# Side-chain replacements in a nanobody directed at ribosomal protein bS16

A phenylalanine on a β-strand marked the centre of the site, offering its ring to all three complementarity-determining regions (CDRs) of the starting nanobody. The target was bS16, a small ribosomal subunit protein from the Patescibacteria group. All structures and binding effects described here came from computation, not experiment.

Target sequence: MLVIKLHRVGVRRKTFYRIVVVDKKVKKGGKNLDILGFWQPSKDYKKIDTTKVKSWQAQGAKLSKGVTALISQLHK

Starting nanobody: QVQLQESGGGLVQPGGSLRLSCAASGSDSIIYIMGWYRQVPGKERELVATIFIDGNAFFADSARGRFTISRGNAKNTVYLQMNNLKPEDTAVYYCWSLYYSGGFRDTWGQGTQVTVSS

This is the structural model for those sequences.
């Protein structure tokens, strides 16, 4: 099952996220299938490759709630 | 495509310091994140520290307070200053980068060995 999700990096009080594509059937330690961008919440600083998001969705990837929310913010 | 070259690893006594360097080369790329992961044999690579193009830095718990990370202003170079080194810091340290070149991509360096032993 392909998922586009946020991968948290850092510690609780100071984190950012990588936006990654994973196959949930692959064991931990497997590589991400793709990387689509990043998000720094504290600065509201994000870059997302929406073309790649759409391409992965066409291949059956599901968006996490967090990724869905980020994408909805890009055009405002 | 971005290529990463590490340097600065070596053997050091407990309590000592090392400074790792990583130089990124490649044309027409925006390098948003550079940083360091480390790997002990038989384990997965783990985060040490990263720094964004805007200078904002992020650390694993094991690195906070002992390590600092900086980014060179002239070139896409990152430095990891490691102080008060302990035997458990022994690992291969890999430079990592997230960059944009017709799409987001990440890449790894070849790794540099850090050994903390008396």
């Amino acid at each position: 099952m392909l998922v586009i999700k946020l991968h948290r990096v850092g510690v609780r009080r100071k984190t950012f996220y990588r936006i990654v594509v994973v196959d949930k059937k692959v064991k931990k330690g497997g590589k991400n299938l793709d990387i689509l961008g990043f998000w720094q919440p504290s600065k509201d600083y994000k870059k997302i490759d929406t073309t790649k998001v759409k391409s992965w969705q066409a291949q059956g990837a599901k968006l996490s709630k967090g990724v869905t929310a980020l994408i909805s913010q890009l055009h405002k | 495509q971005v290529q990463l070259q590490e340097s600065g690893g070596g053997l050091v006594q407990p309590g000592g310091s090392l400074r790792l360097s990583c130089a990124a080369s490649g044309s027409d790329s925006i390098i948003y994140i550079m940083g360091w992961y480390r790997q002990v044999p038989g384990k997965e690579r783990e985060l040490v520290a990263t720094i964004f193009i805007d200078g904002n830095a992020f650390f694993a718990d094991s690195a906070r307070g002992r390590f600092t990370i900086s980014r060179g202003n002239a070139k896409n170079t990152v430095y990891l200053q490691m102080n008060n080194l302990k035997p458990e810091d022994t690992a291969v340290y890999y430079c990592w980068s997230l960059y944009y070149s017709g799409g987001f991509r990440d890449t790894w360096g070849q790794g540099t060995q850090v050994t903390v032993s008396s």

Residues are numbered sequentially along each chain, without an antibody scheme. Every replacement was made in the nanobody, and each trial was compared with the working design, the best obtained up to that point.

## 1. Tyr32Gln/Phe104Arg

Tyr32 in CDR1 and Phe104 in CDR3 both rested against target Phe38 and Lys47, and Phe104 also covered target Leu36 and Gly37. The variant scored far below the starting design and could not be placed reliably. Polar side chains probably covered this largely nonpolar strand less well than the rings had.

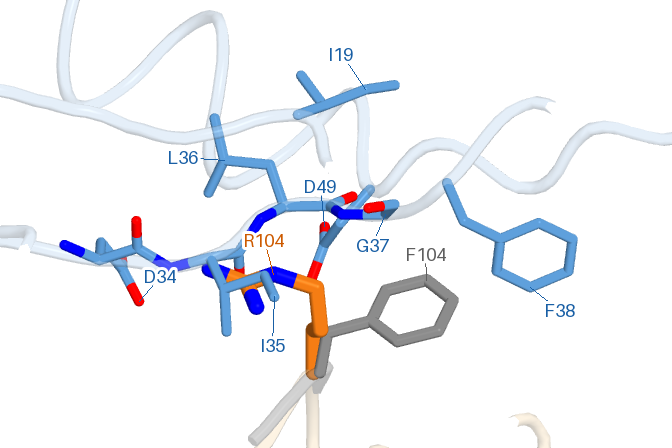
Phe104Arg laid onto the earlier pose, with the old side chain in gray, the new in orange, and target residues including Leu36, Gly37 and Phe38 in blue. In every panel, a dashed line is a polar contact in that particular model; the description keeps to bonds found in a majority of the models.

## 2. Ile53Val/Asp54His

In CDR2, Ile53 grazed target Tyr45, while Asp54 formed a salt bridge with target Lys43. The pair was predicted to be harmful. His54 lay against Tyr45 instead, and binder Asn56 and Ala57 lost their hydrogen bonds to target Lys14. These polar losses may have outweighed gains elsewhere, including a salt bridge from binder Asp106 to target Arg18.

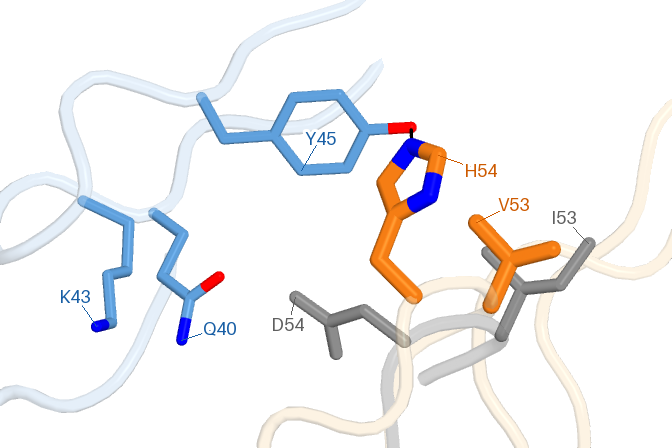
Ile53Val/Asp54His beside target Gln40, Lys43 and Tyr45.

## 3. Phe52Ile/Tyr100Phe

Phe52 in CDR2 contacted target Phe16, Phe38 and Gln40, whereas Tyr100 in CDR3 only brushed target Asp49. These replacements were predicted to be strongly deleterious, and no dependable binding arrangement emerged. Loss of a ring spanning both target phenylalanines was a plausible cause, although its effect was not separated from that of Tyr100Phe.

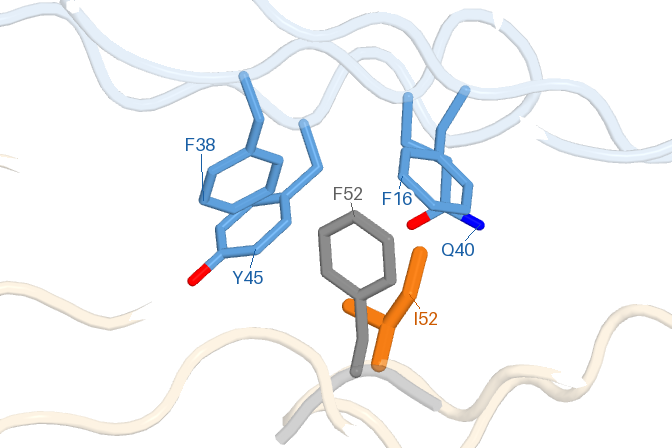
Phe52Ile with target Phe16, Phe38, Gln40 and Tyr45.

## 4. Asn56Trp/Phe58Tyr

Asn56 in CDR2 hydrogen-bonded to target Lys14 and Gln40, and nearby Phe58 lay across target Lys14, Thr15, Phe16 and Gln40. The result scored below the working design. Tyr58 kept that packing and added a hydrogen bond to Gln40, but Trp56 merely leaned on target Lys14 and Lys43. The new bond may not have repaid those lost at position 56 and from the binder backbone.

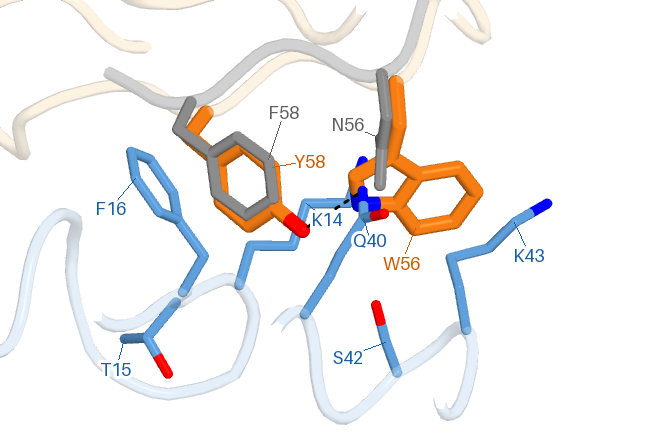
Asn56Trp/Phe58Tyr near target Lys14, Phe16, Gln40 and Lys43.

## 5. Ile33Leu/Phe104Tyr

Ile33 in CDR1 touched target Phe16, and Phe104 covered the target strand from Leu36 to Phe38. The combination was predicted to be severely damaging, leaving the nanobody's position unresolved. Altered branching at position 33 or an awkwardly buried hydroxyl at 104 could have disturbed a close fit.

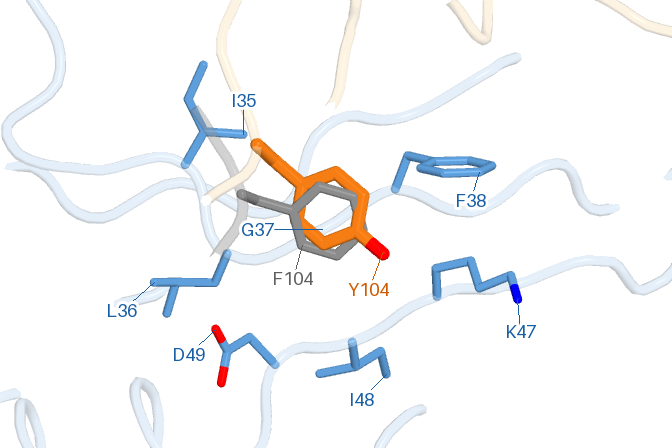
Phe104Tyr with target Leu36, Gly37, Phe38 and Lys47.

## 6. Phe52Trp/Tyr100His

Phe52 spanned target Phe16 and Phe38, while Tyr100 sat at the margin near target Asp49. This variant scored far below the working design and yielded no trustworthy complex. Together with trial 3, it suggested that position 52 might accept neither a smaller nor a larger side chain, although Tyr100 had changed both times.

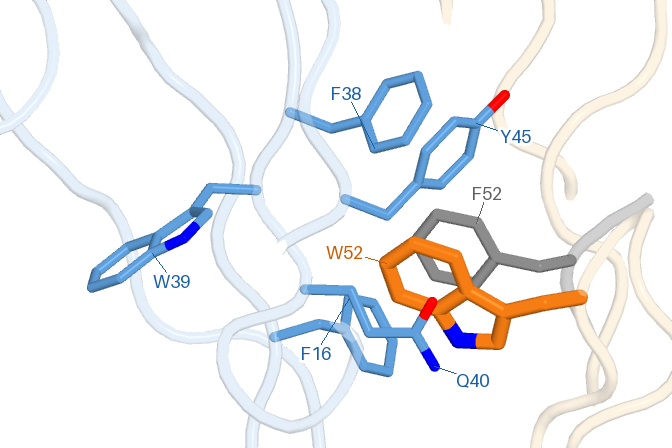
Phe52Trp among target Phe16, Phe38, Gln40 and Tyr45.

## 7. Phe58Leu/Leu98Thr

Phe58 lay along target Lys14 to Phe16, and Leu98 in CDR3 met target Ile35 and Phe38. Shrinking both was predicted to be very harmful, and the model settled on no convincing orientation. Reduced nonpolar coverage was a possible reason, threonine being both shorter and more polar than leucine.

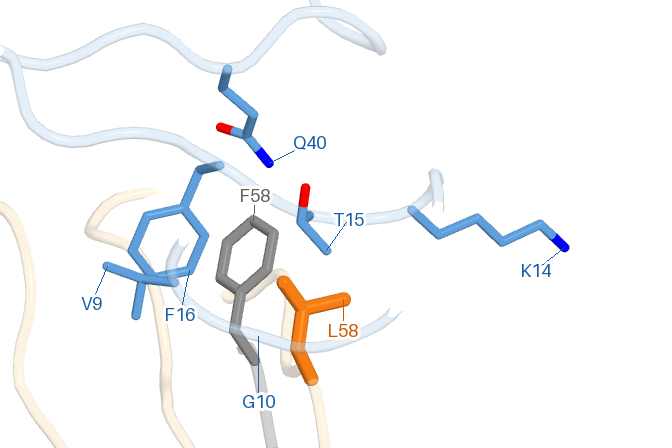
Phe58Leu beside target Lys14, Thr15, Phe16 and Gln40.

## 8. Asp54Pro/Phe58Asn

Asp54 paired with target Lys43, and Phe58 contacted target Lys14 to Phe16 and Gln40. The replacements were predicted to be beneficial, and both entered the working design.

The nanobody shifted on the target. Pro54 only skimmed target Tyr45, Asn58 held no persistent contact, and Asn56 lost its hydrogen bonds to the target. However, binder Leu47, Thr50 and Phe52 gained contacts with target Gly10, Phe16 and Tyr45, respectively. The benefit therefore seemed indirect, arising from a reseating that traded polar bonds for packing.

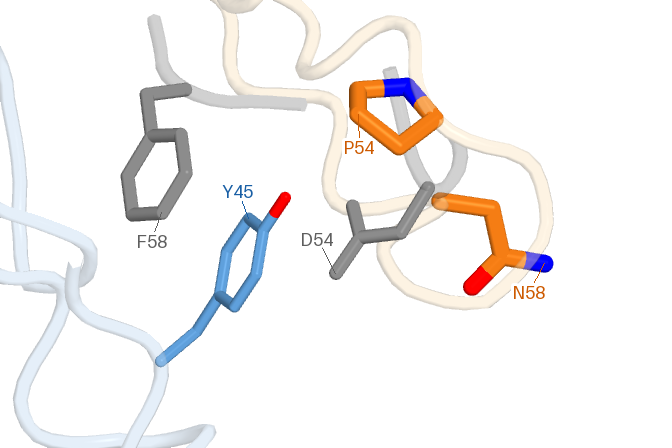
Asp54Pro/Phe58Asn near target Tyr45, with the old binder laid onto the new pose.

## 9. Pro54Leu/Asp106Leu

Pro54 lay just within reach of target Tyr45, while Asp106 in CDR3 now formed a salt bridge with target Arg18 and touched target Ile35. The variant scored far below the new working design, with no reliable placement. Leucine could supply neither proline's backbone restraint nor aspartate's charge, and either loss might have mattered.

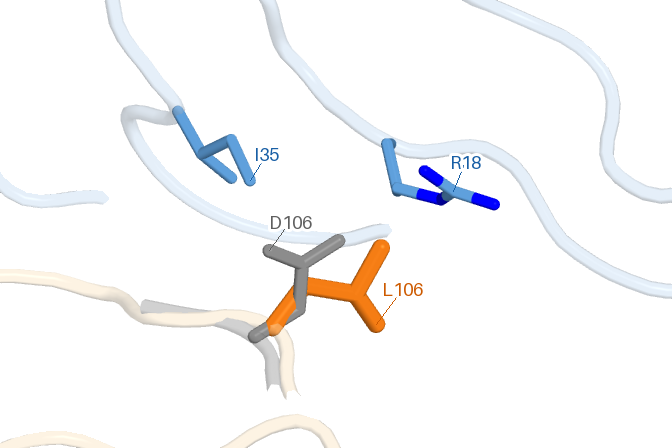
Asp106Leu with target Arg18 and Ile35.

## 10. Thr50Val/Asn56Asp

Thr50 in CDR2 rested on target Phe16, and Asn56 no longer had a stable partner. This pair was predicted to be advantageous and was carried forward.

Val50 stayed on Phe16, Asp56 remained unengaged, and binder Phe59 gained contacts with target Thr15 and Phe16. Exchanging a hydroxyl for a methyl group plausibly suited the aromatic surface. The added negative charge might also have complemented the lysine-rich target at a distance, so neither replacement could be credited alone.

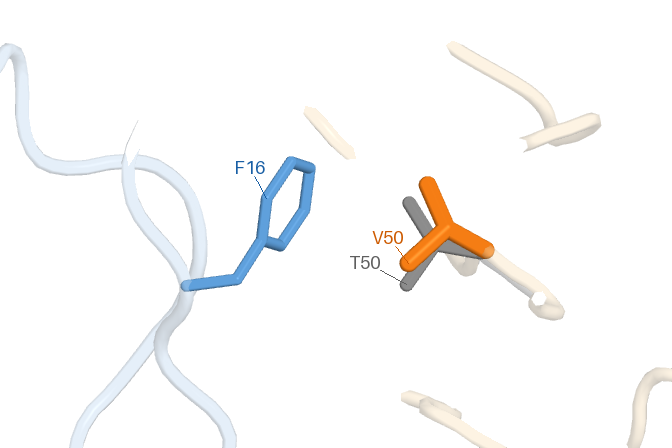
Thr50Val against target Phe16.

## 11. Ile33Leu/Phe59Leu

Ile33 now reached both target Phe16 and Phe38, and Phe59 in CDR2 covered target Lys14, Thr15, Phe16 and Gln40. Leucine at both positions was predicted to be highly deleterious. Leu33 lost Phe38, Leu59 retained only a glancing contact with Lys14, and binder Phe52 parted from Gln40. Thinner packing around the target's rings was the likely cost.

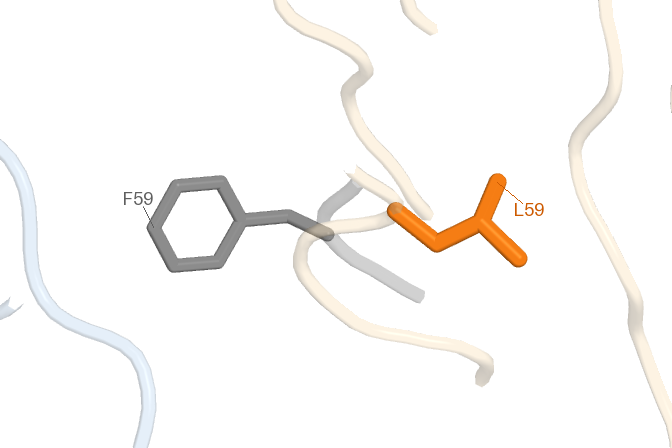
Phe59Leu, with the old binder laid onto the new pose and no target residue close enough to be drawn.

## 12. Asn58Asp/Phe104Leu

Asn58 scarcely reached target Lys14, whereas Phe104 contacted target Ile35 to Phe38, Lys47 and Asp49. The variant scored far below the working design. Asp58 gained a salt bridge with target Lys43, and the Leu104 backbone hydrogen-bonded to target Asp49 and Lys52, but its packing narrowed to Leu36 and Gly37. The new polar bonds may have been poor compensation for that lost coverage.

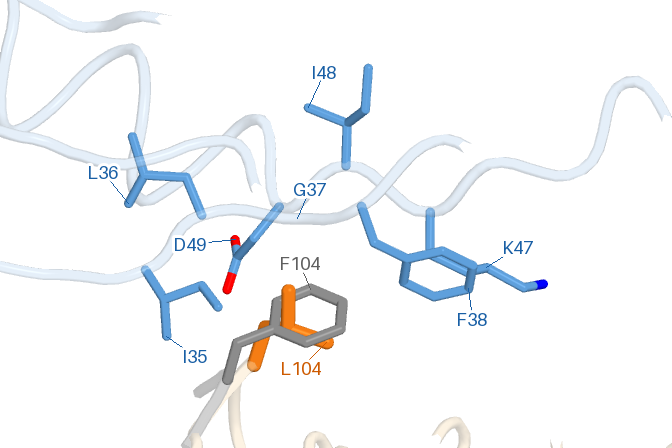
Phe104Leu with target Leu36, Gly37, Phe38 and Asp49.

## 13. Phe104Met/Arg105Ala

Phe104 spread over the target strands bearing Gly37 and Lys47, while Arg105 lightly touched target Ile35. The change was predicted to be neutral and was not retained. Met104 lost target Ile35 and Phe38 and made the same backbone bonds as leucine, but it still packed against target Lys47 and Asp49. Its longer, flexible chain perhaps replaced more of the ring's reach.

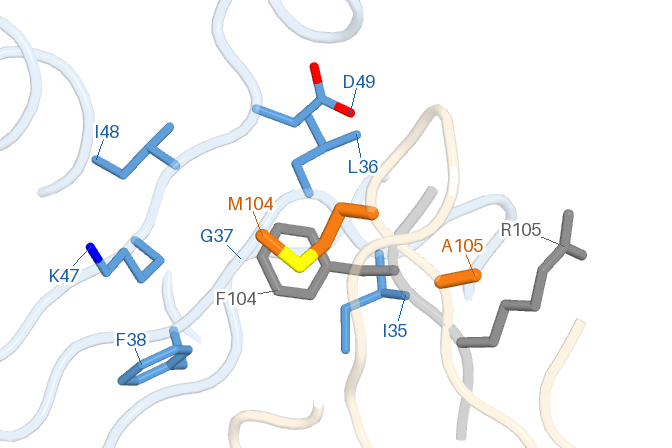
Phe104Met/Arg105Ala near target Ile35, Gly37, Lys47 and Asp49.

## 14. Ala57Thr/Arg105Ala

Ala57 in CDR2 contacted target Lys43, and Arg105 lay at the fringe by target Ile35. This variant scored about level with the working design, which was kept. Thr57 additionally reached target Gln40, while Ala105 remained marginal. The arginine side chain apparently contributed little.

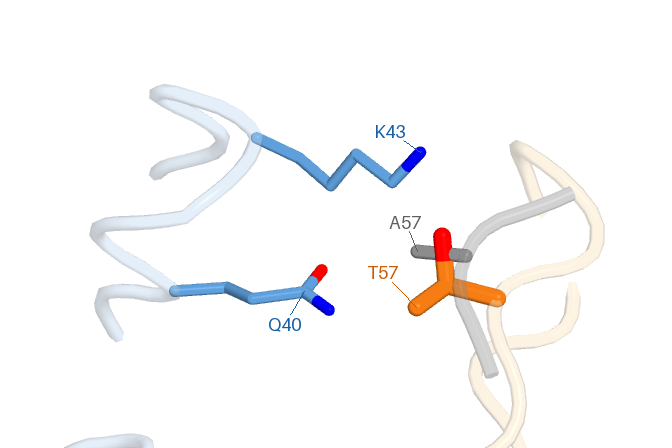
Ala57Thr beside target Gln40 and Lys43.

## 15. Leu98Tyr/Tyr100Phe

Leu98 sat against target Ile35 and Phe38, and Tyr100 grazed target Asp49. The pair was predicted to be severely damaging, and no credible complex formed. Tyrosine may have crowded position 98 where threonine had underfilled it, but a role for the Tyr100 hydroxyl could not be excluded.

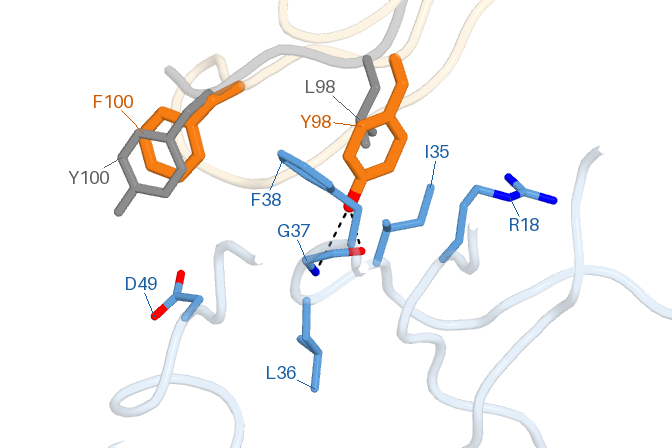
Leu98Tyr/Tyr100Phe with target Arg18, Ile35, Phe38 and Asp49.

## 16. Ser29Ala/Phe104Met

Ser29 in CDR1 had no lasting target contact, while Phe104 covered the patch around target Gly37. These replacements were predicted to be tolerated, without clear gain, and were not adopted. Met104 reproduced its contacts from trial 13, and the binder Ile53 backbone gained a hydrogen bond to target Tyr45, as it had there. That bond may have helped offset the reduced packing.

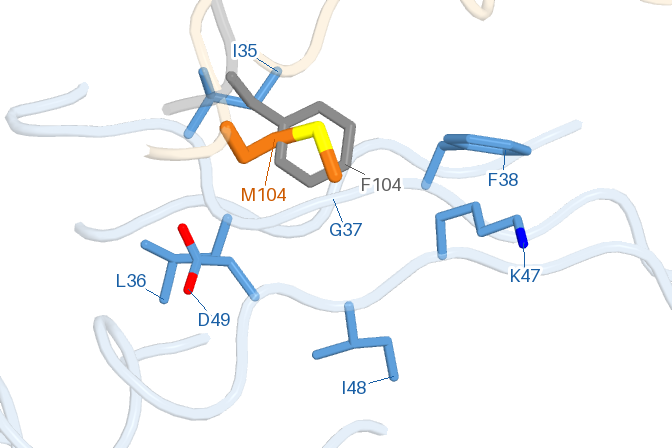
Phe104Met with target Leu36, Gly37, Lys47 and Asp49.

## 17. Tyr32Arg/Phe104Met

Tyr32 and Phe104 shared target Phe38 and Lys47 as partners. Replacing both was predicted to be very harmful, and the binding geometry became uncertain. Because Met104 had twice been tolerated, Tyr32Arg was the likelier cause, removing a ring and bringing positive charge close to Lys47.

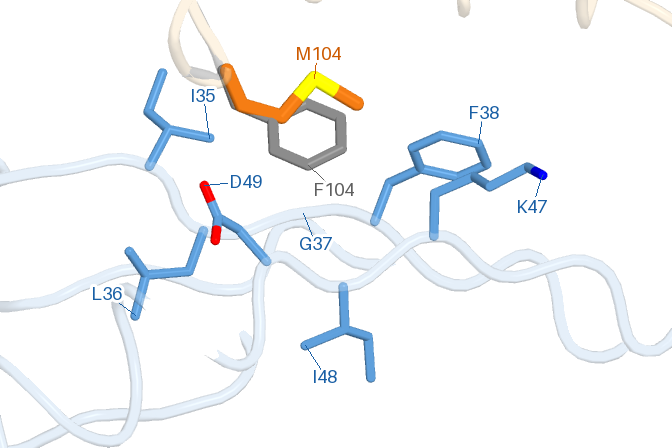
Phe104Met laid onto the earlier pose, near target Gly37, Phe38 and Lys47.

## The final design and the preferences of the site

The best design came from trial 10 and carried Thr50Val/Asp54Pro/Asn56Asp/Phe58Asn, all in CDR2. It scored far above the starting nanobody, and its interface was predicted with moderate confidence.

Final nanobody: QVQLQESGGGLVQPGGSLRLSCAASGSDSIIYIMGWYRQVPGKERELVAVIFIPGDANFADSARGRFTISRGNAKNTVYLQMNNLKPEDTAVYYCWSLYYSGGFRDTWGQGTQVTVSS

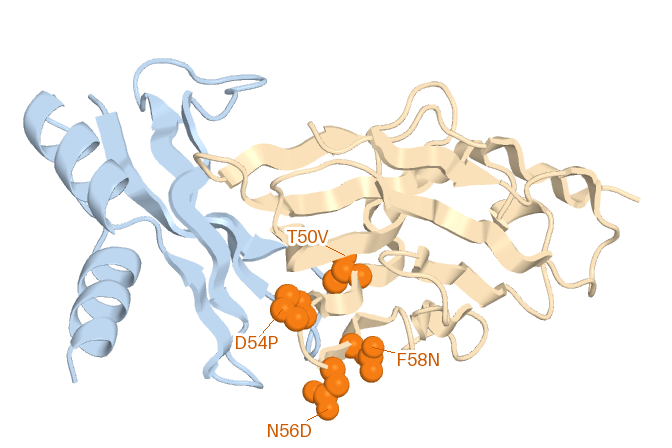
The final complex, with the target in pale blue, the binder in pale orange and the replaced side chains as orange spheres.

The predictions favored close nonpolar coverage of target Phe16 and Phe38, supplied by aromatic residues at binder positions 32, 52, 59 and 96 and aliphatic ones at 33, 50 and 98. Position 104 suited a hydrophobic side chain able to reach from target Leu36 to Lys47, either phenylalanine or methionine. At the CDR2 rim, the combination of Pro54, Asp56 and Asn58 was favored despite little direct contact, while positions 29, 57 and 105 accepted small residues.

Because replacements came in pairs, these individual preferences remained inferences. Within that limit, the predictions argued against polar or positive replacements at binder positions 32 and 104, against resizing or reshaping Ile33, Phe52, Phe59 or Leu98, and against giving up central packing for a peripheral salt bridge.